The surface this binder covered is mostly helical and chemically mixed: greasy and aromatic side chains sit beside acidic and basic ones, and the loop at the very end of the chain closes off one side. It belongs to an AbiV family abortive infection protein from Bacteria, a family associated with defence against phage. Both the structures and the verdicts on binding came from a prediction model's assessment of each variant; nothing was measured.

The target, as one chain: MSDLEIFCRQIRERSHENRQAIHLLHSARIPSQIVSILRQELDSMIRVIYLLSITDMAYRDKLIKASVEGNEWTEKGNKKRITDRKMVDLADKLQGWTESVYRFGCGFVHLSSFHDYKERDPIEMIPDKEKNAILKHMRYYHGGPSVTDPKFNDLIPYLPQVFEKIASNLEVYVKDLESRKTIEE
The 66-residue minibinder at the start: KAKRSDLLAILDLPPDADPNDFLKEHPGVTAKQLKEFRDELPATSKSMEGAEKVLDKIIAIVEAKE

In silico complex, binder last:
Amino acid sequence: MSDLEIFCRQIRERSHENRQAIHLLHSARIPSQIVSILRQELDSMIRVIYLLSITDMAYRDKLIKASVEGNEWTEKGNKKRITDRKMVDLADKLQGWTESVYRFGCGFVHLSSFHDYKERDPIEMIPDKEKNAILKHMRYYHGGPSVTDPKFNDLIPYLPQVFEKIASNLEVYVKDLESRKTIEE
Amino acid sequence: KAKRSDLLAILDLPPDADPNDFLKEHPGVTAKQLKEFRDELPATSKSMEGAEKVLDKIIAIVEAKE
């Protein structure tokens, strides 16, 4: 089994588990874990998009092998780690909602004030610019909340749809990767 | 002329996107490319219905001009 086949299997298995988890967590009303899973799905998506930006197939295959072996990605020609910021910035050019959803999701991965969401609304704790970007995404793609000043609880019903948008886009990118495509061709 | 990124931009379109705005931004796309991309989209995802609908309108416009 090639490294590419193993890598794509890893992504699809992670996405499958994430979908099952979203369903269970939504039924159990545990939205912080739903948002954390959205962040994990985005992590897969930004990495595949980054690989698709690489036209040097030997280098692309080196990064794929690193992921299969559990090693970090480094830049071509030096040993600098490829940061999440670099990958998010690239993905945001293709999917203009990526940065806002990624940043909001980060607040639920590491212990933060967002975990006090039953008492203090995470949407009210972020700058208006970031709030508006999240709301724009929810309204543009998911039919989002109609109220003018939505709270975190108003977003919760839409979170499974956000996941499905990410997961569906991810599958398109994974198929492109399997077909050896680049975003520049 | 048309890059893969031009086709992937369809995934970023909202359900009510104007097909002509897309074509202004991506003038080199062909009906063949668009139809092939259409066939690649996941059939089981409700989240893709909006993009599929806009894509079908884009294809119709490009075919009429070819």

In the starting model, the binder's first helix did much of the work. Its Arg4 and Ser5 met the target's end loop, Leu8 and Leu11 lay against target Tyr173 and its neighbours, and Asp12 reached target Gln95, Gly96 and Tyr141. Phe37, Glu40 and Pro42 touched the target around Val172 and Lys181, while Ser45, Ser47 and Met48 lined the stretch from Glu164 to Ser168. Each round below was compared with the parent sequence, meaning the best design up to that point.

The first round made one change, R4E, in the first helix. In terms of binding the target, R4E presumably made the binder far inferior to the parent sequence, which stayed in place. Arg4 had formed a salt bridge with target Asp176, touched Lys181, Thr182 and Ile183, and paired backbone to backbone with Glu185. With Glu4 the model gave no pose it could trust. A likely reason is charge: an acid here faces Asp176 instead of pairing with it.

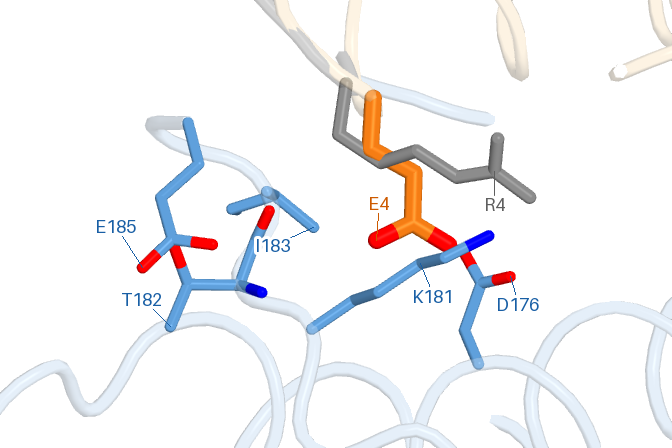
Close-up of R4E laid onto the earlier design's pose, with the old side chain gray, the new one orange and target residues Asp176, Lys181, Thr182, Ile183 and Glu185 blue. The close-ups each come from a single predicted structure, whose polar contacts are dashed; a bond that most other predictions lack is treated as absent in the text.

The next round changed a loop residue, P14G. With P14G applied to the binder, binding was predicted to go up, and the variant became the parent sequence. Pro14 had rested against target Tyr140; Gly14 instead made a hydrogen bond to Tyr140 through its own backbone. Losing the bulky ring may have let the backbone come closer.

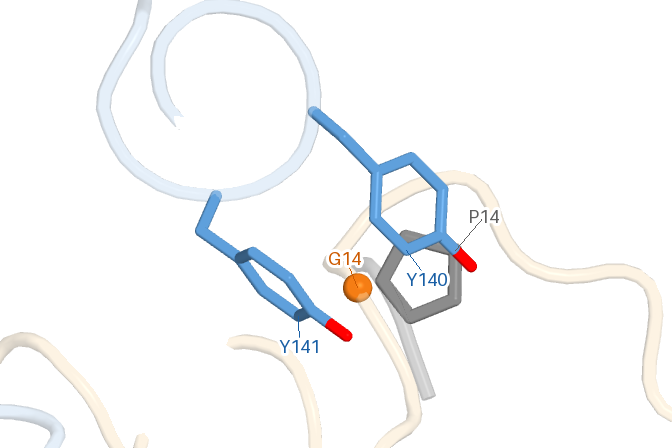
Close-up of P14G beside target residues Tyr140 and Tyr141.

Four changes then arrived together: K3S, R4I, L11A and A17Q. The predicted effect of this set on binding was strongly negative, so the parent sequence was kept. Lys3 had leaned on target Glu184, Arg4 had held Asp176, Leu11 had covered Asn169, Val172 and Tyr173, and Ala17 had only grazed Tyr140. No reliable pose came back, so the loss cannot be pinned on one change. Trading away a charge at 4 and greasy bulk at 11 probably did not help.

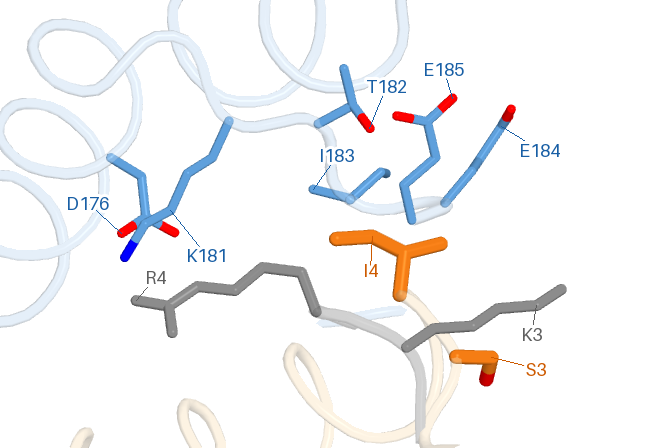
Close-up of K3S and R4I laid onto the earlier design's pose, near target residues Asp176, Lys181, Thr182, Ile183, Glu184 and Glu185.

The following round combined R4F, L8V, L11M and F37I. In terms of binding the target, the set presumably made the binder far inferior to the parent sequence, which again stayed. The whole pose shifted. Phe4 turned to target Leu52, Leu94, Tyr173 and Ile183, and Val8 moved to Leu94 and Gln95. Met11 kept every contact of Leu11, but Ile37 lost Val172, and Lys3 and Ser5 let go of the end loop. Phe4, being uncharged, could not replace the salt bridge to Asp176, which may be part of the cost.

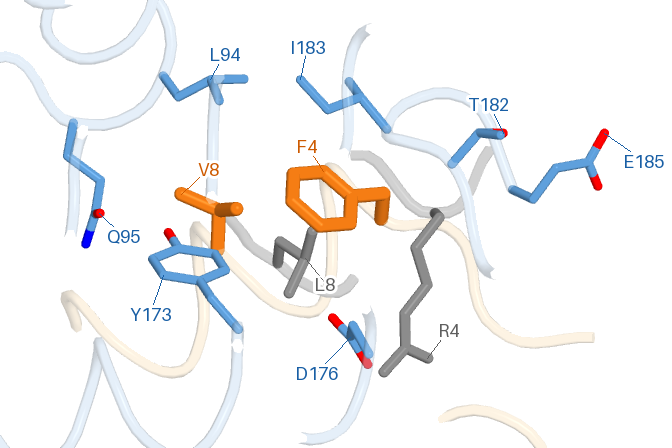
Close-up of R4F and L8V among target residues Leu94, Gln95, Tyr173, Asp176, Thr182, Ile183 and Glu185.

Next came R4L, L8R, E40G and S45Y. With these applied to the binder, binding was predicted to go down by a large margin, and the parent sequence did not move. Leu4 still touched Asp176, Lys181, Thr182 and Ile183, but lost both the salt bridge and the backbone pairing with Glu185. Arg8 made its own salt bridge to Asp176, though close to the like-charged Lys181. Gly40 gave up a salt bridge with Lys181 while its backbone bonded to Lys175, and Tyr45 touched Ser168 without Ser45's hydrogen bond. Moving the positive charge from 4 to 8 apparently did not make up for the losses.

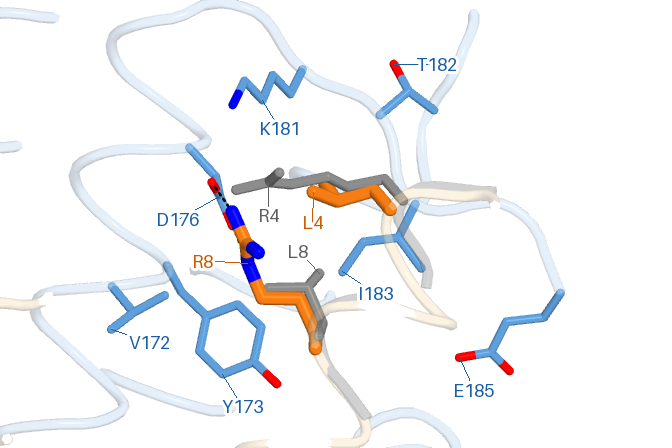
Close-up of R4L and L8R near target residues Val172, Tyr173, Asp176, Lys181, Thr182, Ile183 and Glu185.

The round after that paired D12E, in the first helix, with L41N, in a loop. The predicted effect of the pair on binding was positive, and both were carried forward. Glu12 kept its side-chain bond to the backbone of target Gly96 and its backbone bond to Tyr141, but lost contact with Gln95 and a side-chain bond to Tyr141. Asn41 settled more firmly against Val172 than Leu41 had, and Glu40 gained a backbone bond to Lys175. These mixed contacts do not say which change mattered.

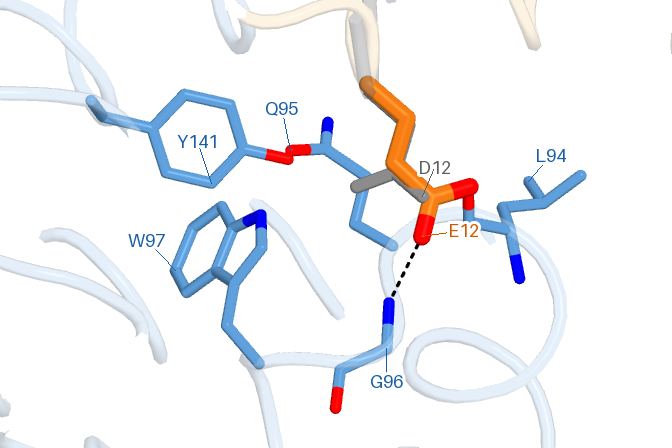
Close-up of D12E near target residues Leu94, Gln95, Gly96, Trp97 and Tyr141.

R4Q, L8F, E12Y and L13F were tried next. In terms of binding the target, they presumably made the binder far inferior to the parent sequence, which was retained. Arg4, Leu8 and Glu12 all had established partners, while Leu13 merely brushed target Tyr140 and Tyr141. The model found no dependable pose. The set removed charge at both 4 and 12, a plausible but unproven cause.

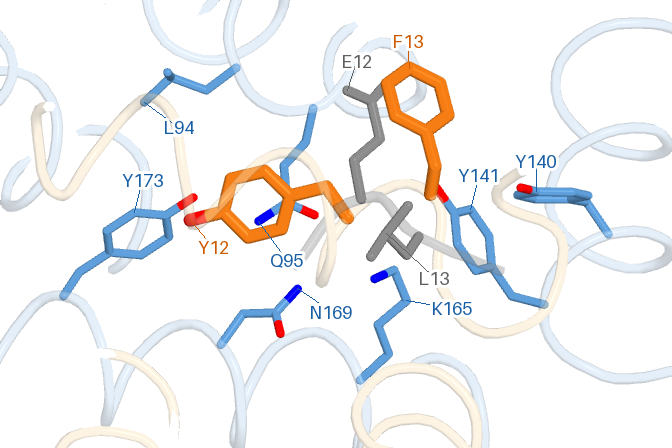
Close-up of E12Y and L13F laid onto the earlier design's pose, with target residues Leu94, Gln95, Tyr140, Tyr141, Lys165, Asn169 and Tyr173.

A single change followed in the fourth helix, S47D. With S47D applied to the binder, binding was predicted to go down, and the parent sequence stood. Ser47 had rested on target Lys165. Asp47 only skimmed Lys165, Tyr141 and His142, and nearby Ser45 lost its hydrogen bond to Ser168. Opposite charge alone evidently did not secure a salt bridge in the model.

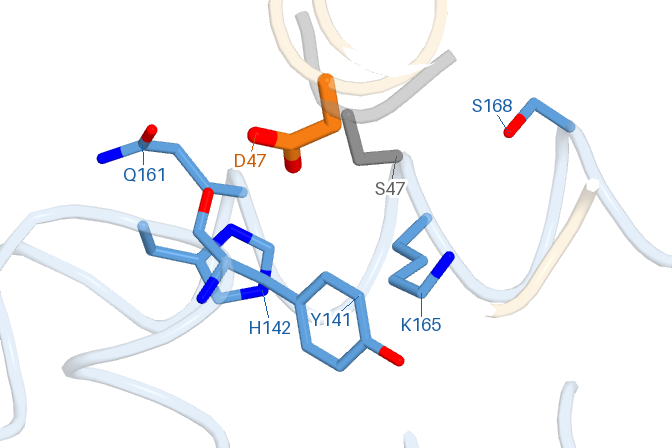
Close-up of S47D near target residues Tyr141, His142, Gln161, Lys165 and Ser168.

Then D16E, E25K, E40D and E52Y were made together. The predicted effect of the four on binding was positive, and they joined the parent sequence. Positions 16, 25 and 52 did not touch the target before or after. Asp40 kept the backbone bond to target Lys175 but gave up Glu40's salt bridge with Lys181, along with its closeness to like-charged Asp176. Meanwhile Glu12 gained hydrogen bonds to Trp97 and Tyr141 and a salt bridge to Lys165, losing its bond to Gly96. Easing the repulsion near Asp176 may have contributed, but no single change can be credited.

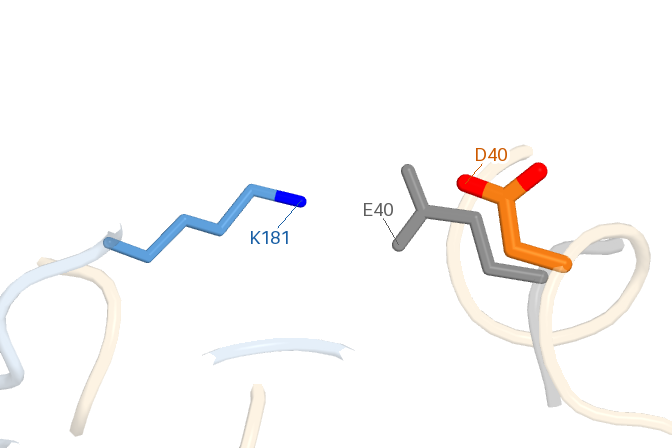
Close-up of E40D near target residue Lys181.

The same position was changed again with D40N. In terms of binding the target, D40N presumably left the binder on par with the parent sequence, and it was not adopted. Asn40 kept the backbone bond to target Lys175, and Arg4 rested more closely on Asp176. With that backbone bond intact, the side chain's charge seems to have counted for little.

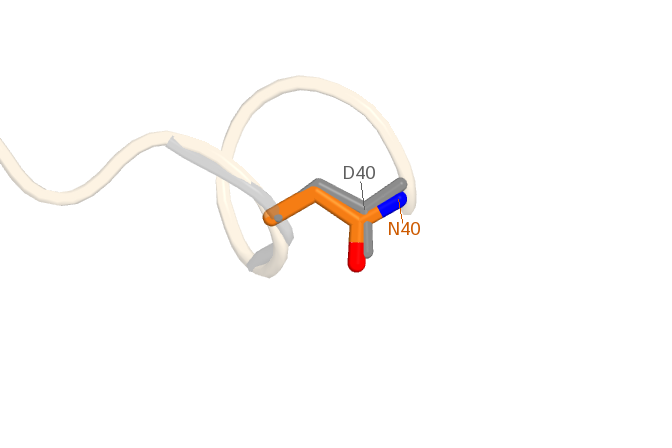
Close-up of D40N, where no target residue is close enough to be drawn.

In the third helix, F37M came next. With F37M applied to the binder, binding was predicted to go down, and Phe37 was kept. Phe37 had lain against target Val172; Met37 hardly reached it. Glu12 also lost its links to Trp97, Tyr141 and Lys165. The aromatic ring probably covers greasy Val172 better.

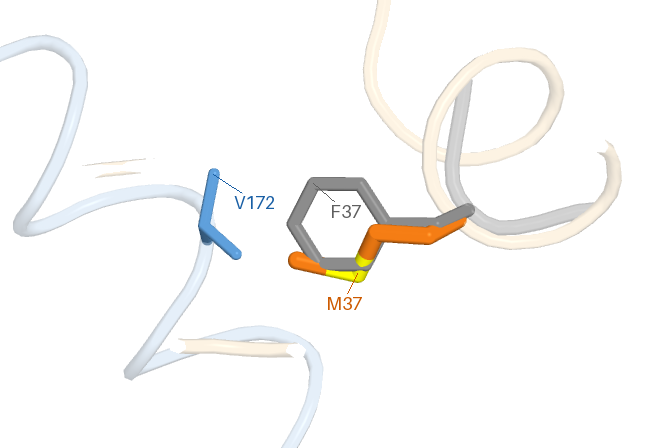
Close-up of F37M near target residue Val172.

R4D and L8K were then tried as a pair. Their predicted effect on binding was strongly negative, and the parent sequence held. Arg4's salt bridge to target Asp176 and Leu8's contact with Tyr173 were both at stake, and the model returned no pose worth trusting. Asp4 would set acid against acid at Asp176, though Lys8 may share the blame.

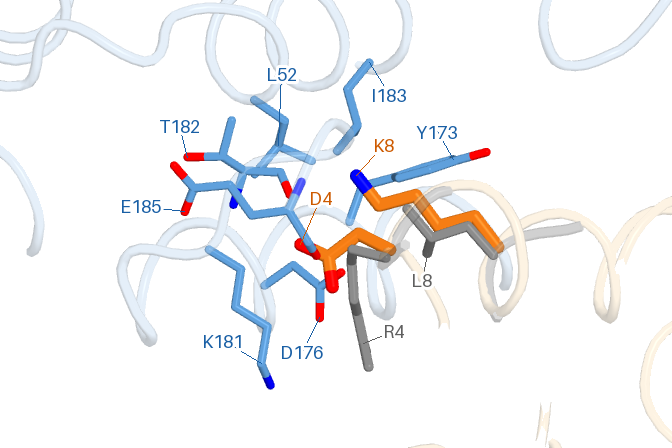
Close-up of R4D and L8K laid onto the earlier design's pose, near target residues Leu52, Tyr173, Asp176, Lys181, Thr182, Ile183 and Glu185.

Position 47 returned with S47W. In terms of binding the target, S47W presumably made the binder inferior to the parent sequence, so Ser47 remained. Trp47 touched more of the target than serine had, reaching Tyr141, Lys165 and Ser168. Yet Glu12 lost its bonds to Trp97 and Tyr141 and its salt bridge to Lys165. The added bulk may have disturbed that network.

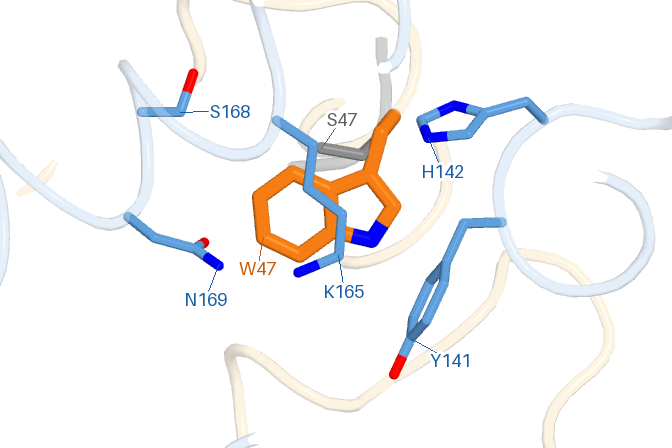
Close-up of S47W near target residues Tyr141, His142, Lys165, Ser168 and Asn169.

The next set was K3R, R4N, G14Y and D40E. With it applied to the binder, binding was predicted to go down by a large margin, and none of it was kept. Arg3 stayed on target Glu184, and Glu40 kept the backbone bond to Lys175. Asn4 made hydrogen bonds to Asp176 and to the backbone of Thr182, but no salt bridge. Tyr14 lay against Tyr140 and Tyr141 without Gly14's backbone bond, and Glu12 lost Lys165 and Asn169. Asparagine is polar but uncharged, perhaps too weak a stand-in for arginine.

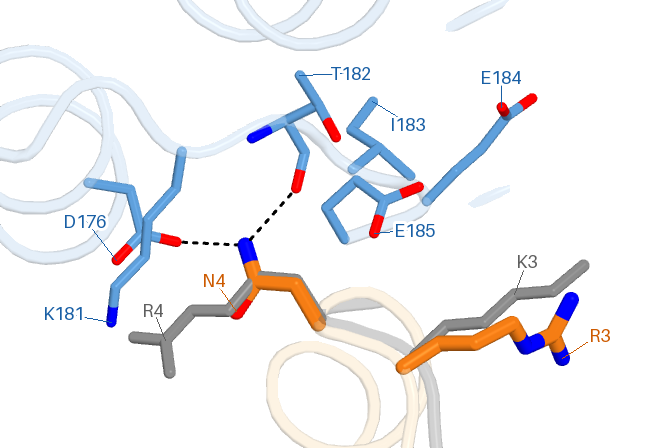
Close-up of K3R and R4N near target residues Asp176, Lys181, Thr182, Ile183, Glu184 and Glu185.

R4N came back alongside L8I, P15A and S47F. The predicted effect of this set on binding was strongly negative, and the parent sequence stayed. Asn4 again bonded to target Asp176 and the backbone of Thr182, this time keeping the backbone pairing with Glu185. Ile8 touched Tyr173 and Ile183, Phe47 touched Tyr141 and Lys165, and Ala15 lost a faint contact with the two tyrosines. Contacts were plentiful, so the missing charge at 4 is a reasonable suspect, but not an isolated one.

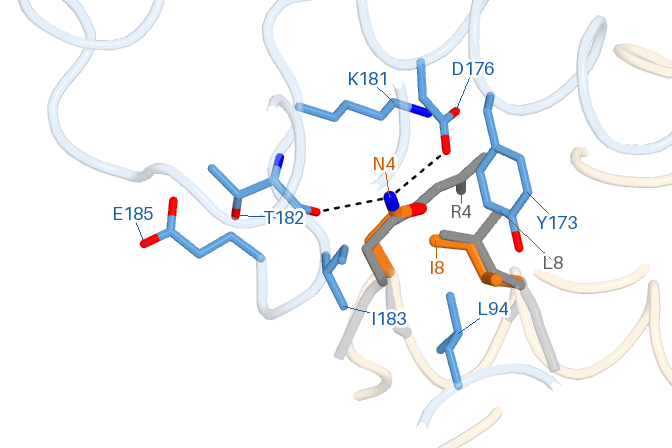
Close-up of R4N and L8I near target residues Leu94, Tyr173, Asp176, Lys181, Thr182, Ile183 and Glu185.

K46P, at the fourth helix, was tested alone. In terms of binding the target, K46P presumably left the binder on par with the parent sequence, and Lys46 was kept. Lys46 had only glanced against target Gln161, and Pro46 touched nothing, so there was little to lose.

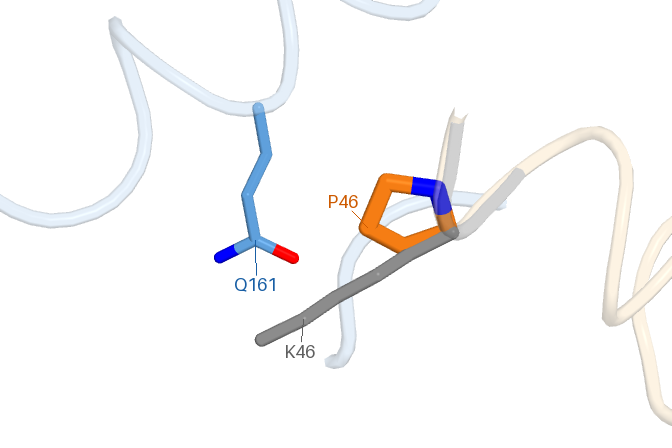
Close-up of K46P near target residue Gln161.

Another lone change, L11E, went into the first helix. With L11E applied to the binder, binding was predicted to go down by a large margin, and Leu11 was retained. Leu11 had covered target Asn169, Val172 and Tyr173, with a backbone bond to Lys165. No credible pose survived with Glu11, probably because a charged side chain suits the greasy faces of Val172 and Tyr173 poorly.

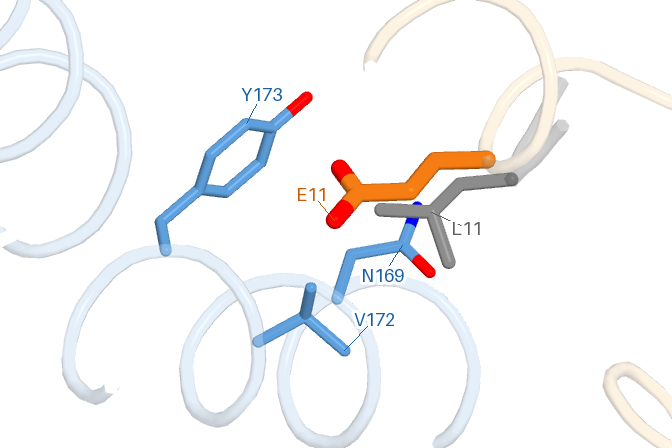
Close-up of L11E laid onto the earlier design's pose, near target residues Asn169, Val172 and Tyr173.

The round that followed was S5L. Its predicted effect on binding was negative, and Ser5 stayed. Leu5 kept the backbone pairing and contact with target Ile183, but could not make serine's side-chain hydrogen bond to Ile183's backbone. Glu12 also lost Trp97, Tyr141 and Lys165. Swapping a small polar side chain for a greasy one probably cost more than it gave.

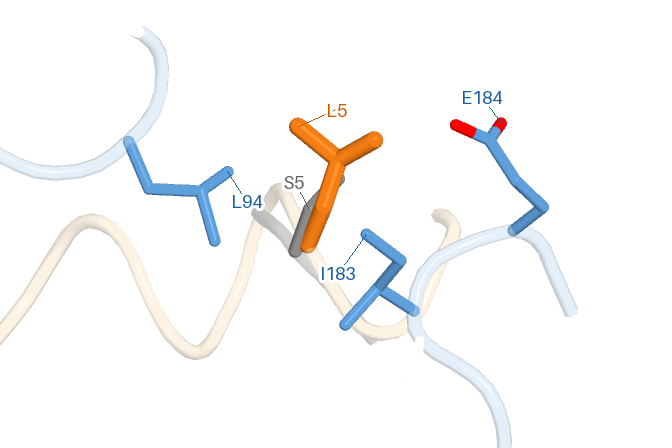
Close-up of S5L near target residues Leu94, Ile183 and Glu184.

That was the end of the run. The best design was the parent sequence carrying P14G, D12E, L41N, D16E, E25K, E40D and E52Y, and it was predicted to bind far better than the start.

The final binder: KAKRSDLLAILELGPEADPNDFLKKHPGVTAKQLKEFRDDNPATSKSMEGAYKVLDKIIAIVEAKE

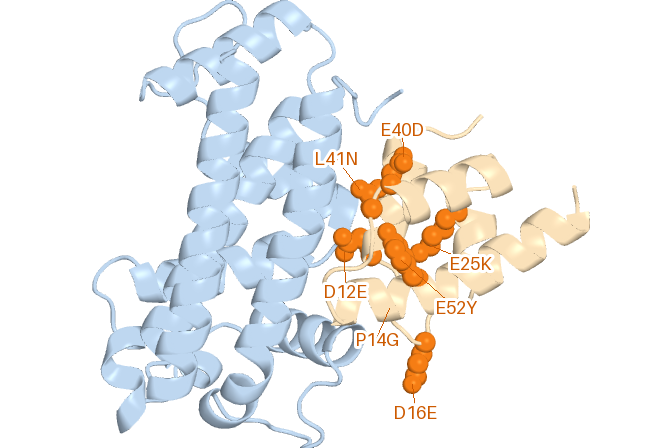
The whole final complex, with the target pale blue, the binder pale orange and the side chains that differ from the start shown as orange spheres.

What the predictions favored on this target was, first, a positive charge at binder position 4, facing Asp176 beside the end loop. R4E alone was heavily penalized, and every other replacement there fell far behind too, though always in company. Position 5 favored a small polar side chain that can bond to the backbone of Ile183. Position 11 favored greasy bulk over Asn169, Val172 and Tyr173, and a charge there was costly. Leu8 met Tyr173 throughout, but its replacements were never tested without a change at 4, so its own weight is unknown.

At position 12, a glutamate able to reach Trp97, Tyr141 and Lys165 accompanied the best design, and several weaker variants lost those links. Glycine at 14 outdid proline by bonding to Tyr140 through its backbone. Position 37 favored an aromatic ring on Val172, and position 47 a small serine by Lys165, since both an acid and a large aromatic scored worse there. Position 40 seemed to work mainly through its backbone bond to Lys175, with aspartate and asparagine equivalent, and position 46 tolerated change. The main things to avoid were acids facing Asp176, charge on the greasy patch, and extra bulk that gains contacts while upsetting Glu12.